Refining a nanobody against a NIPSNAP domain protein

The target is a NIPSNAP domain-containing protein from Actinomycetes: MITCVVEYVIDPSKIDAFERFGRRWIELVNRHGGTHHGYFLPAEGASDKALALFSFPSLAAYEEYRALFGVHPDFVEADRIRDESGCVLRYERTFMRPLLPEPPDEG

The starting nanobody, our first template, is: QLQLVESGGGLVQAGGSMRLSCAASGSIIDDIMGWHRQAPGKQRELVAAIRGDLTYLDDSVKGRFTISRDNTKNTVYLQMNSLKVEDTAVYYCARYRYSDGRWSDYWGQGTQVTVSS

This is the structural model for those sequences.
Amino acid sequence: MITCVVEYVIDPSKIDAFERFGRRWIELVNRHGGTHHGYFLPAEGASDKALALFSFPSLAAYEEYRALFGVHPDFVEADRIRDESGCVLRYERTFMRPLLPEPPDEG
Amino acid sequence: QLQLVESGGGLVQAGGSMRLSCAASGSIIDDIMGWHRQAPGKQRELVAAIRGDLTYLDDSVKGRFTISRDNTKNTVYLQMNSLKVEDTAVYYCARYRYSDGRWSDYWGQGTQVTVSS
């Protein structure tokens, strides 16, 4: 399993557009072979930083997912939210091995 | 100015087949071409898309529909097999082009497909 960490610098005056962008990408990742762990938005401290985390079974699976960007219009529409609003000023992707806590024993 | 003209729609019995065509007035070689459909009272939904040799089909039509193109005729096709009443909709051809750091899209006027039981 590989996790992509996306670090965003956003325009705080356009936070509602960024939220629409994030909700759309959560759906796209979950629909197309990934698991989205959520968007994390400014609360206290810096007003212009956000994170998104999502995982794929492998880098090969991620590359197959990326191939949809070149043909699937829903990815075009998701990019339009960012491009037309200007809510994302820049971003950086880092691929990491997840080290997640064990789920609680429920029974 | 690019124009997209859909054709091939009509009435067909469930289980039947139909081929839609979308003729473009200009080159589509570098574009994403898509078929969307809109049933009465529902939102328009993506059915299929093609760019170069890459294709996408929605899960609801996978195994039944095929998208293809002929770049020498600037035409995109949607072959629809094993049609169901649920496939009844207006089908729209769309072209998506990336230039100058932005996406743009053009839409045809649509062609009606009616699947009778």
């Amino acid at each position: 399993m590989i996790t992509c960490v996306v670090e965003y610098v956003i325009d705080p005056s356009k936070i509602d557009a960024f939220e629409r962008f994030g909700r759309r990408w959560i759906e796209l990742v979950n629909r197309h072979g990934g698991t989205h762990h959520g968007y994390f938005l400014p609360a206290e401290g810096a007003s212009d930083k956000a994170l998104a985390l999502f995982s794929f079974p492998s880098l090969a699976a991620y590359e197959e997912y990326r191939a949809l960007f070149g043909v699937h219009p829903d990815f075009v529409e998701a990019d339009r939210i960012r491009d037309e609003s200007g809510c994302v000023l820049r971003y950086e992707r880092t691929f990491m091995r997840p080290l997640l806590p064990e789920p609680p024993d429920e029974g | 100015q690019l124009q997209l003209v859909e054709s091939g729609g009509g009435l067909v019995q469930a289980g039947g087949s139909m081929r839609l065509s979308c003729a473009a007035s200009g080159s589509i070689i570098d574009d994403i071409m898509g078929w969307h459909r809109q049933a009465p009272g529902k939102q328009r939904e993506l059915v299929a898309a093609i760019r170069g040799d890459l294709t996408y089909l929605d899960d609801s039509v996978k195994g039944r529909f095929t998208i293809s193109r002929d770049n020498t005729k600037n035409t995109v096709y949607l072959q629809m097999n094993s049609l169901k009443v649920e496939d009844t909709a207006v089908y729209y051809c769309a072209r998506y082009r990336y230039s100058d750091g932005r996406w743009s899209d053009y839409w045809g006027q649509g062609t009606q497909v009616t699947v009778s039981s």

The site runs from the target's helical Leu68 through a loop, Phe69 to His72, into a helix bearing Pro73, Val76 and Arg80. The binder's CDR2 covers the loop, framework Leu46 meets target His72 and Pro73, and CDR1 and CDR3 reach the helix. Numbering is sequential along each chain, with no antibody scheme. Every structure and outcome here is a computational prediction, with no laboratory measurement behind it.

The first design carries D53G, at a CDR2 aspartate with no consistent target contact. The predicted effect on binding is essentially nil. Gly53 makes no lasting contact either, so the carboxylate is probably dispensable, and the template stays as it is.

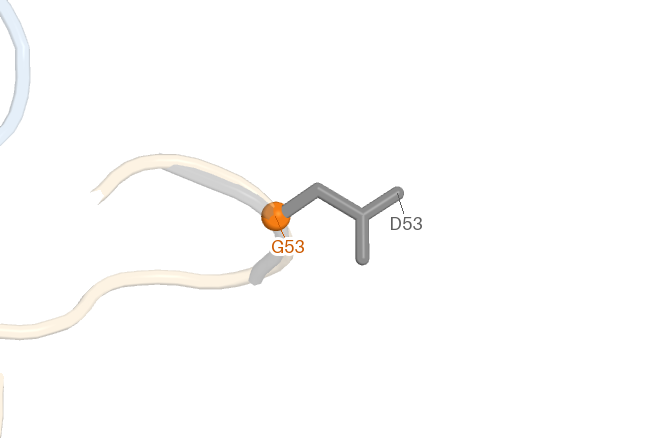
D53G, with the old binder overlaid on the new pose and no target residue near enough to draw; close-ups show old side chains in gray, new ones in orange and target residues in blue. Only one of the repeated predictions is pictured each time, with dashes for its possible hydrogen bonds; a bond that most other predictions lack is treated as absent in the text.

Next, G52R and D53S replace adjacent CDR2 residues, neither of which engages the target. The pair is about neutral for predicted affinity and is not kept. Even the long Arg52 finds no regular partner, nor does Ser53, which suggests that this turn lies outside the interface.

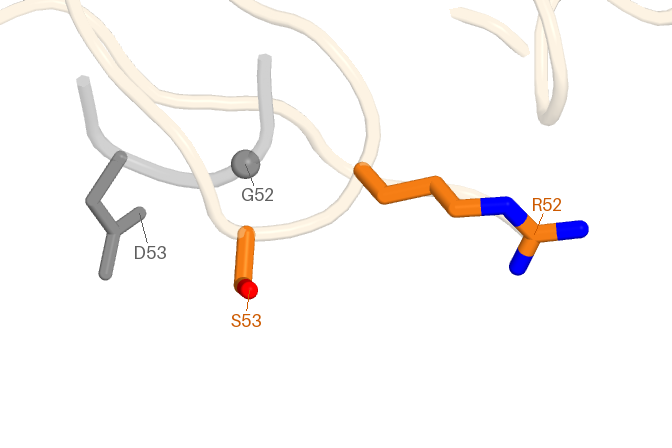
G52R and D53S, with no target residue within drawing range.

I50L changes a CDR2 residue that grazes target Val71, and Y96M, made with it, changes a CDR3 tyrosine resting on target Pro73. Modeling suggests that the binder loses affinity, so the template stands. The new pose is too uncertain to read contacts from. Aromatic rings stack well on proline, making the lost tyrosine a reasonable suspect, but the two replacements cannot be separated.

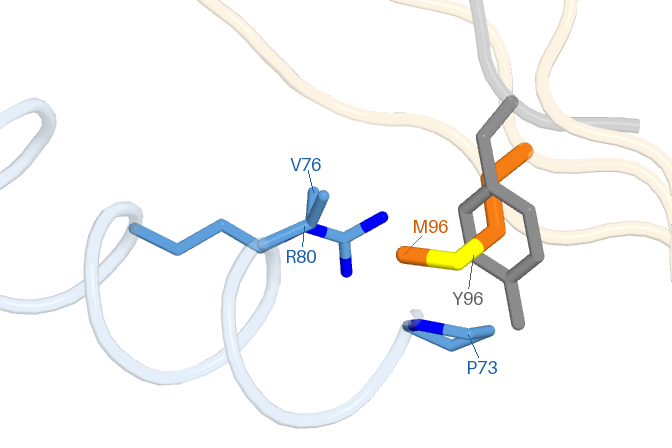
Y96M, with target Pro73, Val76 and Arg80.

I29T alters a CDR1 isoleucine that has no settled partner on the target. The complex is predicted to hold much as before. Thr29 is equally uninvolved, presumably why the added polarity matters so little, and we keep Ile29.

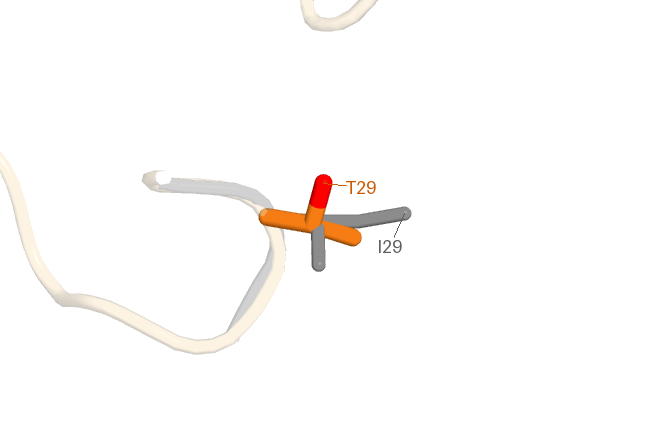
I29T, with the old binder overlaid on the new pose and no target residue close enough to show.

I32V trims a methyl group from the CDR1 residue lying against target Val71, Pro73 and Val76. This variant shows improved predicted binding and becomes the template. Val32 gives up Val71 but keeps Pro73 and Val76, and the binder's Arg51 now reaches Val76 too. My reading is that valine preserves the branched, nonpolar character this patch needs while letting its neighbors settle more comfortably.

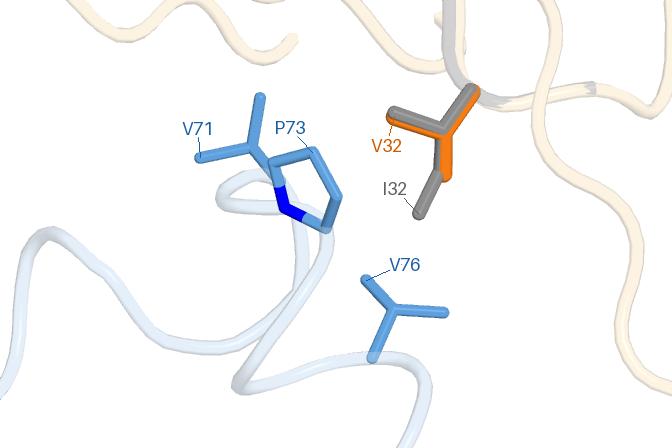
I32V, with the old binder overlaid on the new pose beside target Val71, Pro73 and Val76.

A49L enlarges a CDR2 alanine that touches target Val71. Against the template, the computed outcome is a loss, and Ala49 stays. Leu49 reaches target His72 as well as Val71, and binder Tyr56 picks up target Ala67. However, the binder's Leu46 comes off His72 and Pro73, its Val32 comes off Val76, and its Asp59 ends up against the like-charged target Glu64. The extra bulk seems to wedge the nanobody into a poorer position.

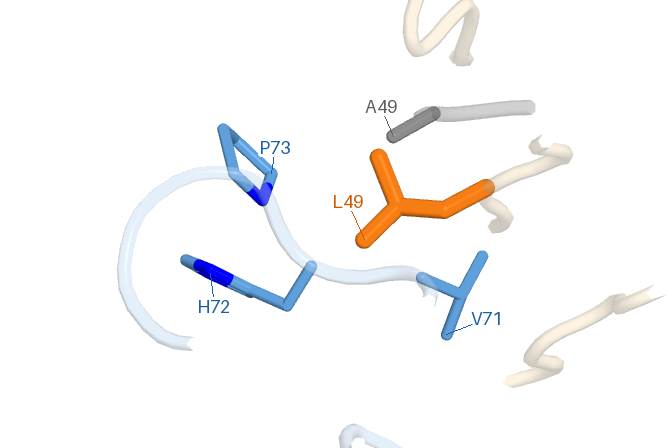
A49L, with target Val71, His72 and Pro73.

V32I restores isoleucine where valine meets target Pro73 and Val76, while L54R replaces a CDR2 leucine lying on target Gly70 and Val71. The prediction for the pair is unfavorable, and neither is kept. Arg54 holds Val71 and hydrogen bonds to the backbone of target Phe69, but Ile32 only brushes the surface, and binder Arg51 loses Val76. Undoing the valine could account for the loss, so the arginine's own effect is unknown.

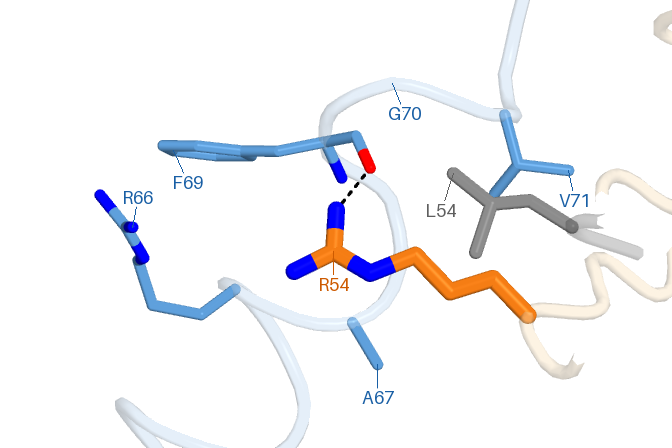
L54R, with target Arg66, Ala67, Phe69, Gly70 and Val71.

Another design pairs V32I, again at the contact with target Pro73 and Val76, with I28D, at a CDR1 position off the interface. Together they reduce predicted affinity, leaving the template unchanged. Asp28 finds no stable partner, Ile32 keeps both contacts, and binder Arg51 again lets go of Val76. This fits a preference for valine at 32, though a cost from the new charge cannot be excluded.

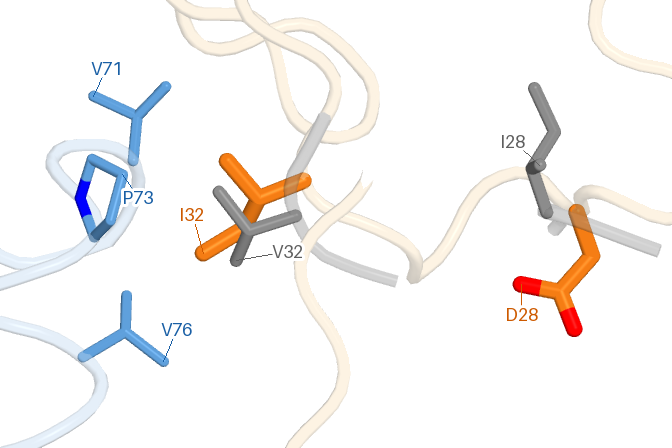
V32I and I28D, with target Val71, Pro73 and Val76.

V32Y puts a ring in place of that same valine, accompanied by T55I at a CDR2 threonine that skims target Val71. Modeling suggests a large loss of affinity, and both are dropped. No reliable pose emerges, so contacts cannot explain it. Crowding at position 32 is plausible, but Ile55 may contribute.

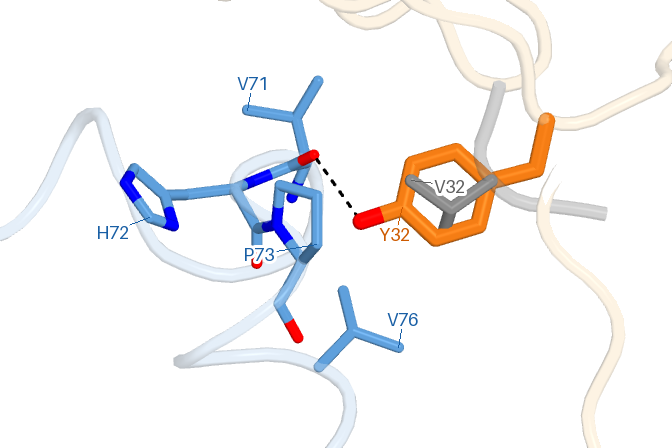
V32Y, with target Val71, His72, Pro73 and Val76.

D53G now returns on the Val32 template, where the aspartate still lacks a regular target contact. With this replacement, the modeled complex remains about as strong as before. Gly53 again stays unengaged, supporting the idea of a tolerant position, and the template retains Asp53.

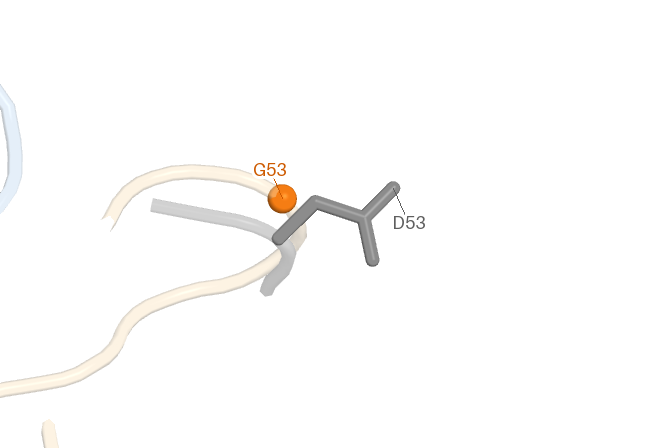
D53G, with no target residue near enough to draw.

D100G and S104P change two CDR3 residues, neither in sustained contact with the target. The variant shows improved predicted binding, and both replacements join Val32 in the template. The backbone of Gly100 hydrogen bonds to target Glu84, while Pro104 stays off the interface. Binder Tyr98 trades its packing against Glu84 for target Val76, and gains hydrogen bonds to target Asp83 and, through its own backbone, Arg80. Binder Arg51 releases Val76. Removing the aspartate may ease repulsion from this acidic end of the helix, and glycine's freedom or proline's rigidity may reshape the loop, but neither replacement can be credited alone.

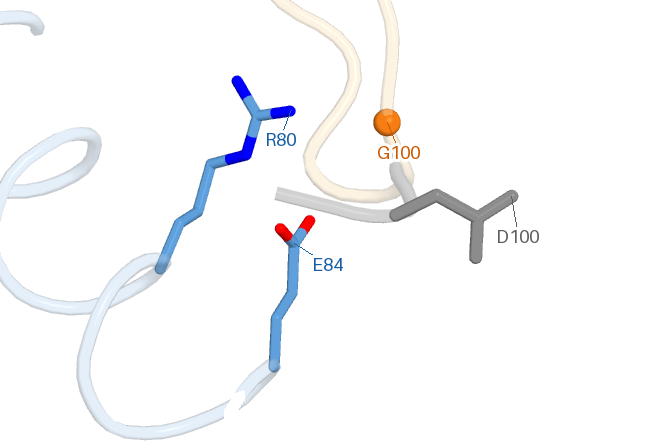
D100G, with the old binder overlaid on the new pose beside target Arg80 and Glu84.

Y96W enlarges the CDR3 ring that sits on target Pro73. Relative to the new template, the predicted outcome is a large loss, so Tyr96 stays. Trp96 still touches Pro73, but the binder's Ala49 leaves that proline, its Trp103 loses a hydrogen bond to the proline's backbone, and its Tyr98 stops packing against target Asp83. Binder Arg102 also comes up against the like-charged target Arg24. The indole appears too big to fit without disturbing its neighbors.

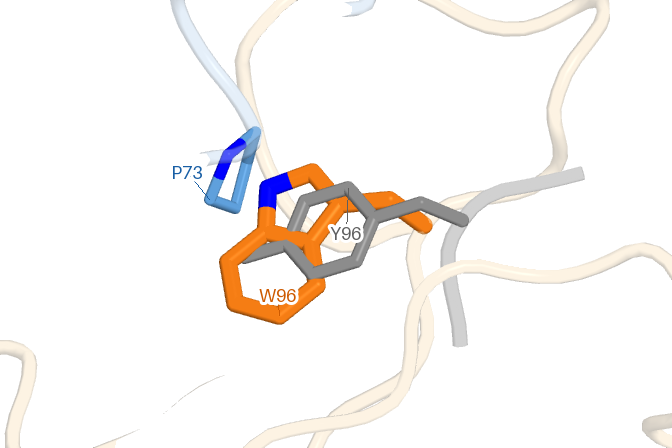
Y96W, with target Pro73.

Y98S and W103F shrink two CDR3 aromatics. Tyr98 lies along target Val76, Arg80 and Asp83, and Trp103 spans target Pro73, Val76, Glu77 and Arg80, each making the hydrogen bonds just described. The computed effect is unfavorable, and the template stands. Ser98 only grazes Arg80, Phe103 has no dependable contact, and binder Ala49 loses Pro73. Binder Arg102 forms a salt bridge with target Glu27, though beside target Arg24. That is apparently poor compensation for the broad aromatic cover lost from the helix.

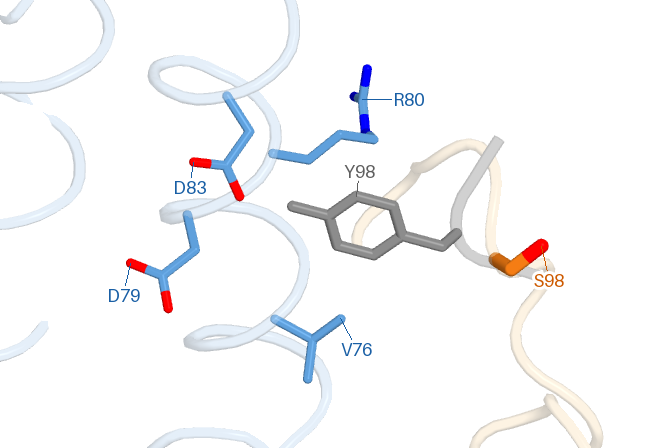
Y98S, with target Val76, Asp79, Arg80 and Asp83.

Y96K exchanges the ring on target Pro73 for a flexible, positively charged chain. This replacement sharply reduces predicted affinity and is discarded. Lys96 still touches Pro73 and even forms a salt bridge with target Glu77, but binder Tyr98 loses its packing on Val76 and its hydrogen bonds to Arg80 and Asp83. I infer that Tyr96 helps position the rest of CDR3, a job an ion pair does not take over.

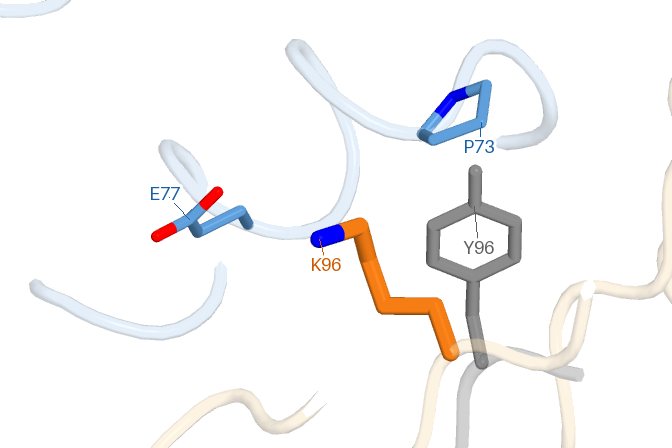
Y96K, with target Pro73 and Glu77.

V32Y now comes alone, replacing the valine against target Pro73 and Val76. Modeling suggests that the binder loses affinity, so Val32 remains. Tyr32 keeps both contacts, adds target Val71, and hydrogen bonds to the backbone of Val71 and His72. Its binder neighbors lose out, as Arg51 stops packing on Val71 (gaining Val76), Leu54 leaves Gly70 and Tyr98 leaves Val76. The ring probably makes its own contacts at the expense of the overall fit.

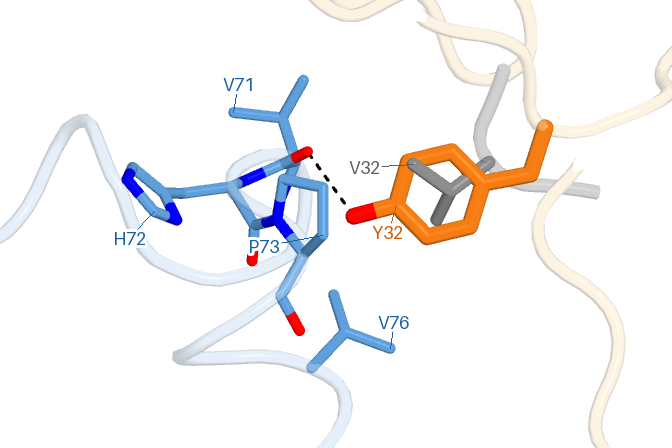
V32Y, with target Val71, His72, Pro73 and Val76.

Y98T and W103Y revisit the two aromatics that cover the target helix from Pro73 to Asp83. With this pair, the predicted complex weakens greatly, and neither is adopted. Thr98 keeps only its backbone hydrogen bond to target Arg80, Tyr103 finds no firm footing, and binder Ala49 loses Pro73. Binder Arg102 touches target Glu77 and again approaches target Arg24. The backbone bond alone seems insufficient, although the separate costs at 98 and 103 remain unresolved.

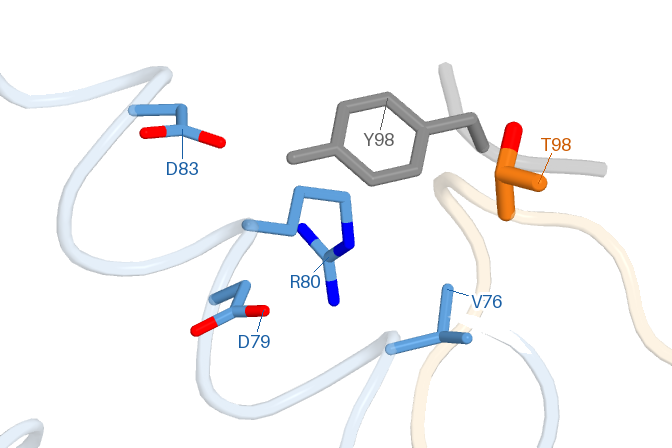
Y98T, with target Val76, Asp79, Arg80 and Asp83.

The best design overall carries I32V, D100G and S104P. Its predicted binding is far better than that of the starting nanobody, with moderate confidence in the modeled interface. Its sequence is: QLQLVESGGGLVQAGGSMRLSCAASGSIIDDVMGWHRQAPGKQRELVAAIRGDLTYLDDSVKGRFTISRDNTKNTVYLQMNSLKVEDTAVYYCARYRYSGGRWPDYWGQGTQVTVSS

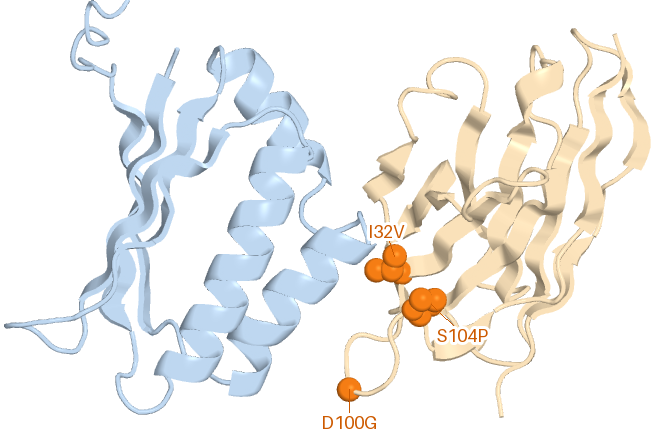
The final complex, with the target in pale blue, the binder in pale orange and the side chains that differ from the start as orange spheres.

The predictions favor a binder that lays CDR3 aromatics along the target helix: Tyr96 on Pro73, Trp103 from Pro73 to Arg80, and Tyr98 from Val76 to Asp83. Tyrosine is preferred at 96 over tryptophan or lysine, while the evidence for Tyr98 and Trp103 applies to them as a pair. Gly100 and Pro104 are likewise favored together, with the glycine backbone bonding to target Glu84.

Near target Pro73, the models prefer small nonpolar side chains, valine at binder position 32 and alanine at 49. The binder's Leu46, Arg51, Leu54 and Tyr56 cover the adjoining target loop, though none is varied alone, and positions 29, 52 and 53 tolerate the replacements tried. The predictions argue against adding bulk at 32, 49 or 96, shrinking the aromatic pair, or accepting a new hydrogen bond or salt bridge at the cost of the surrounding packing.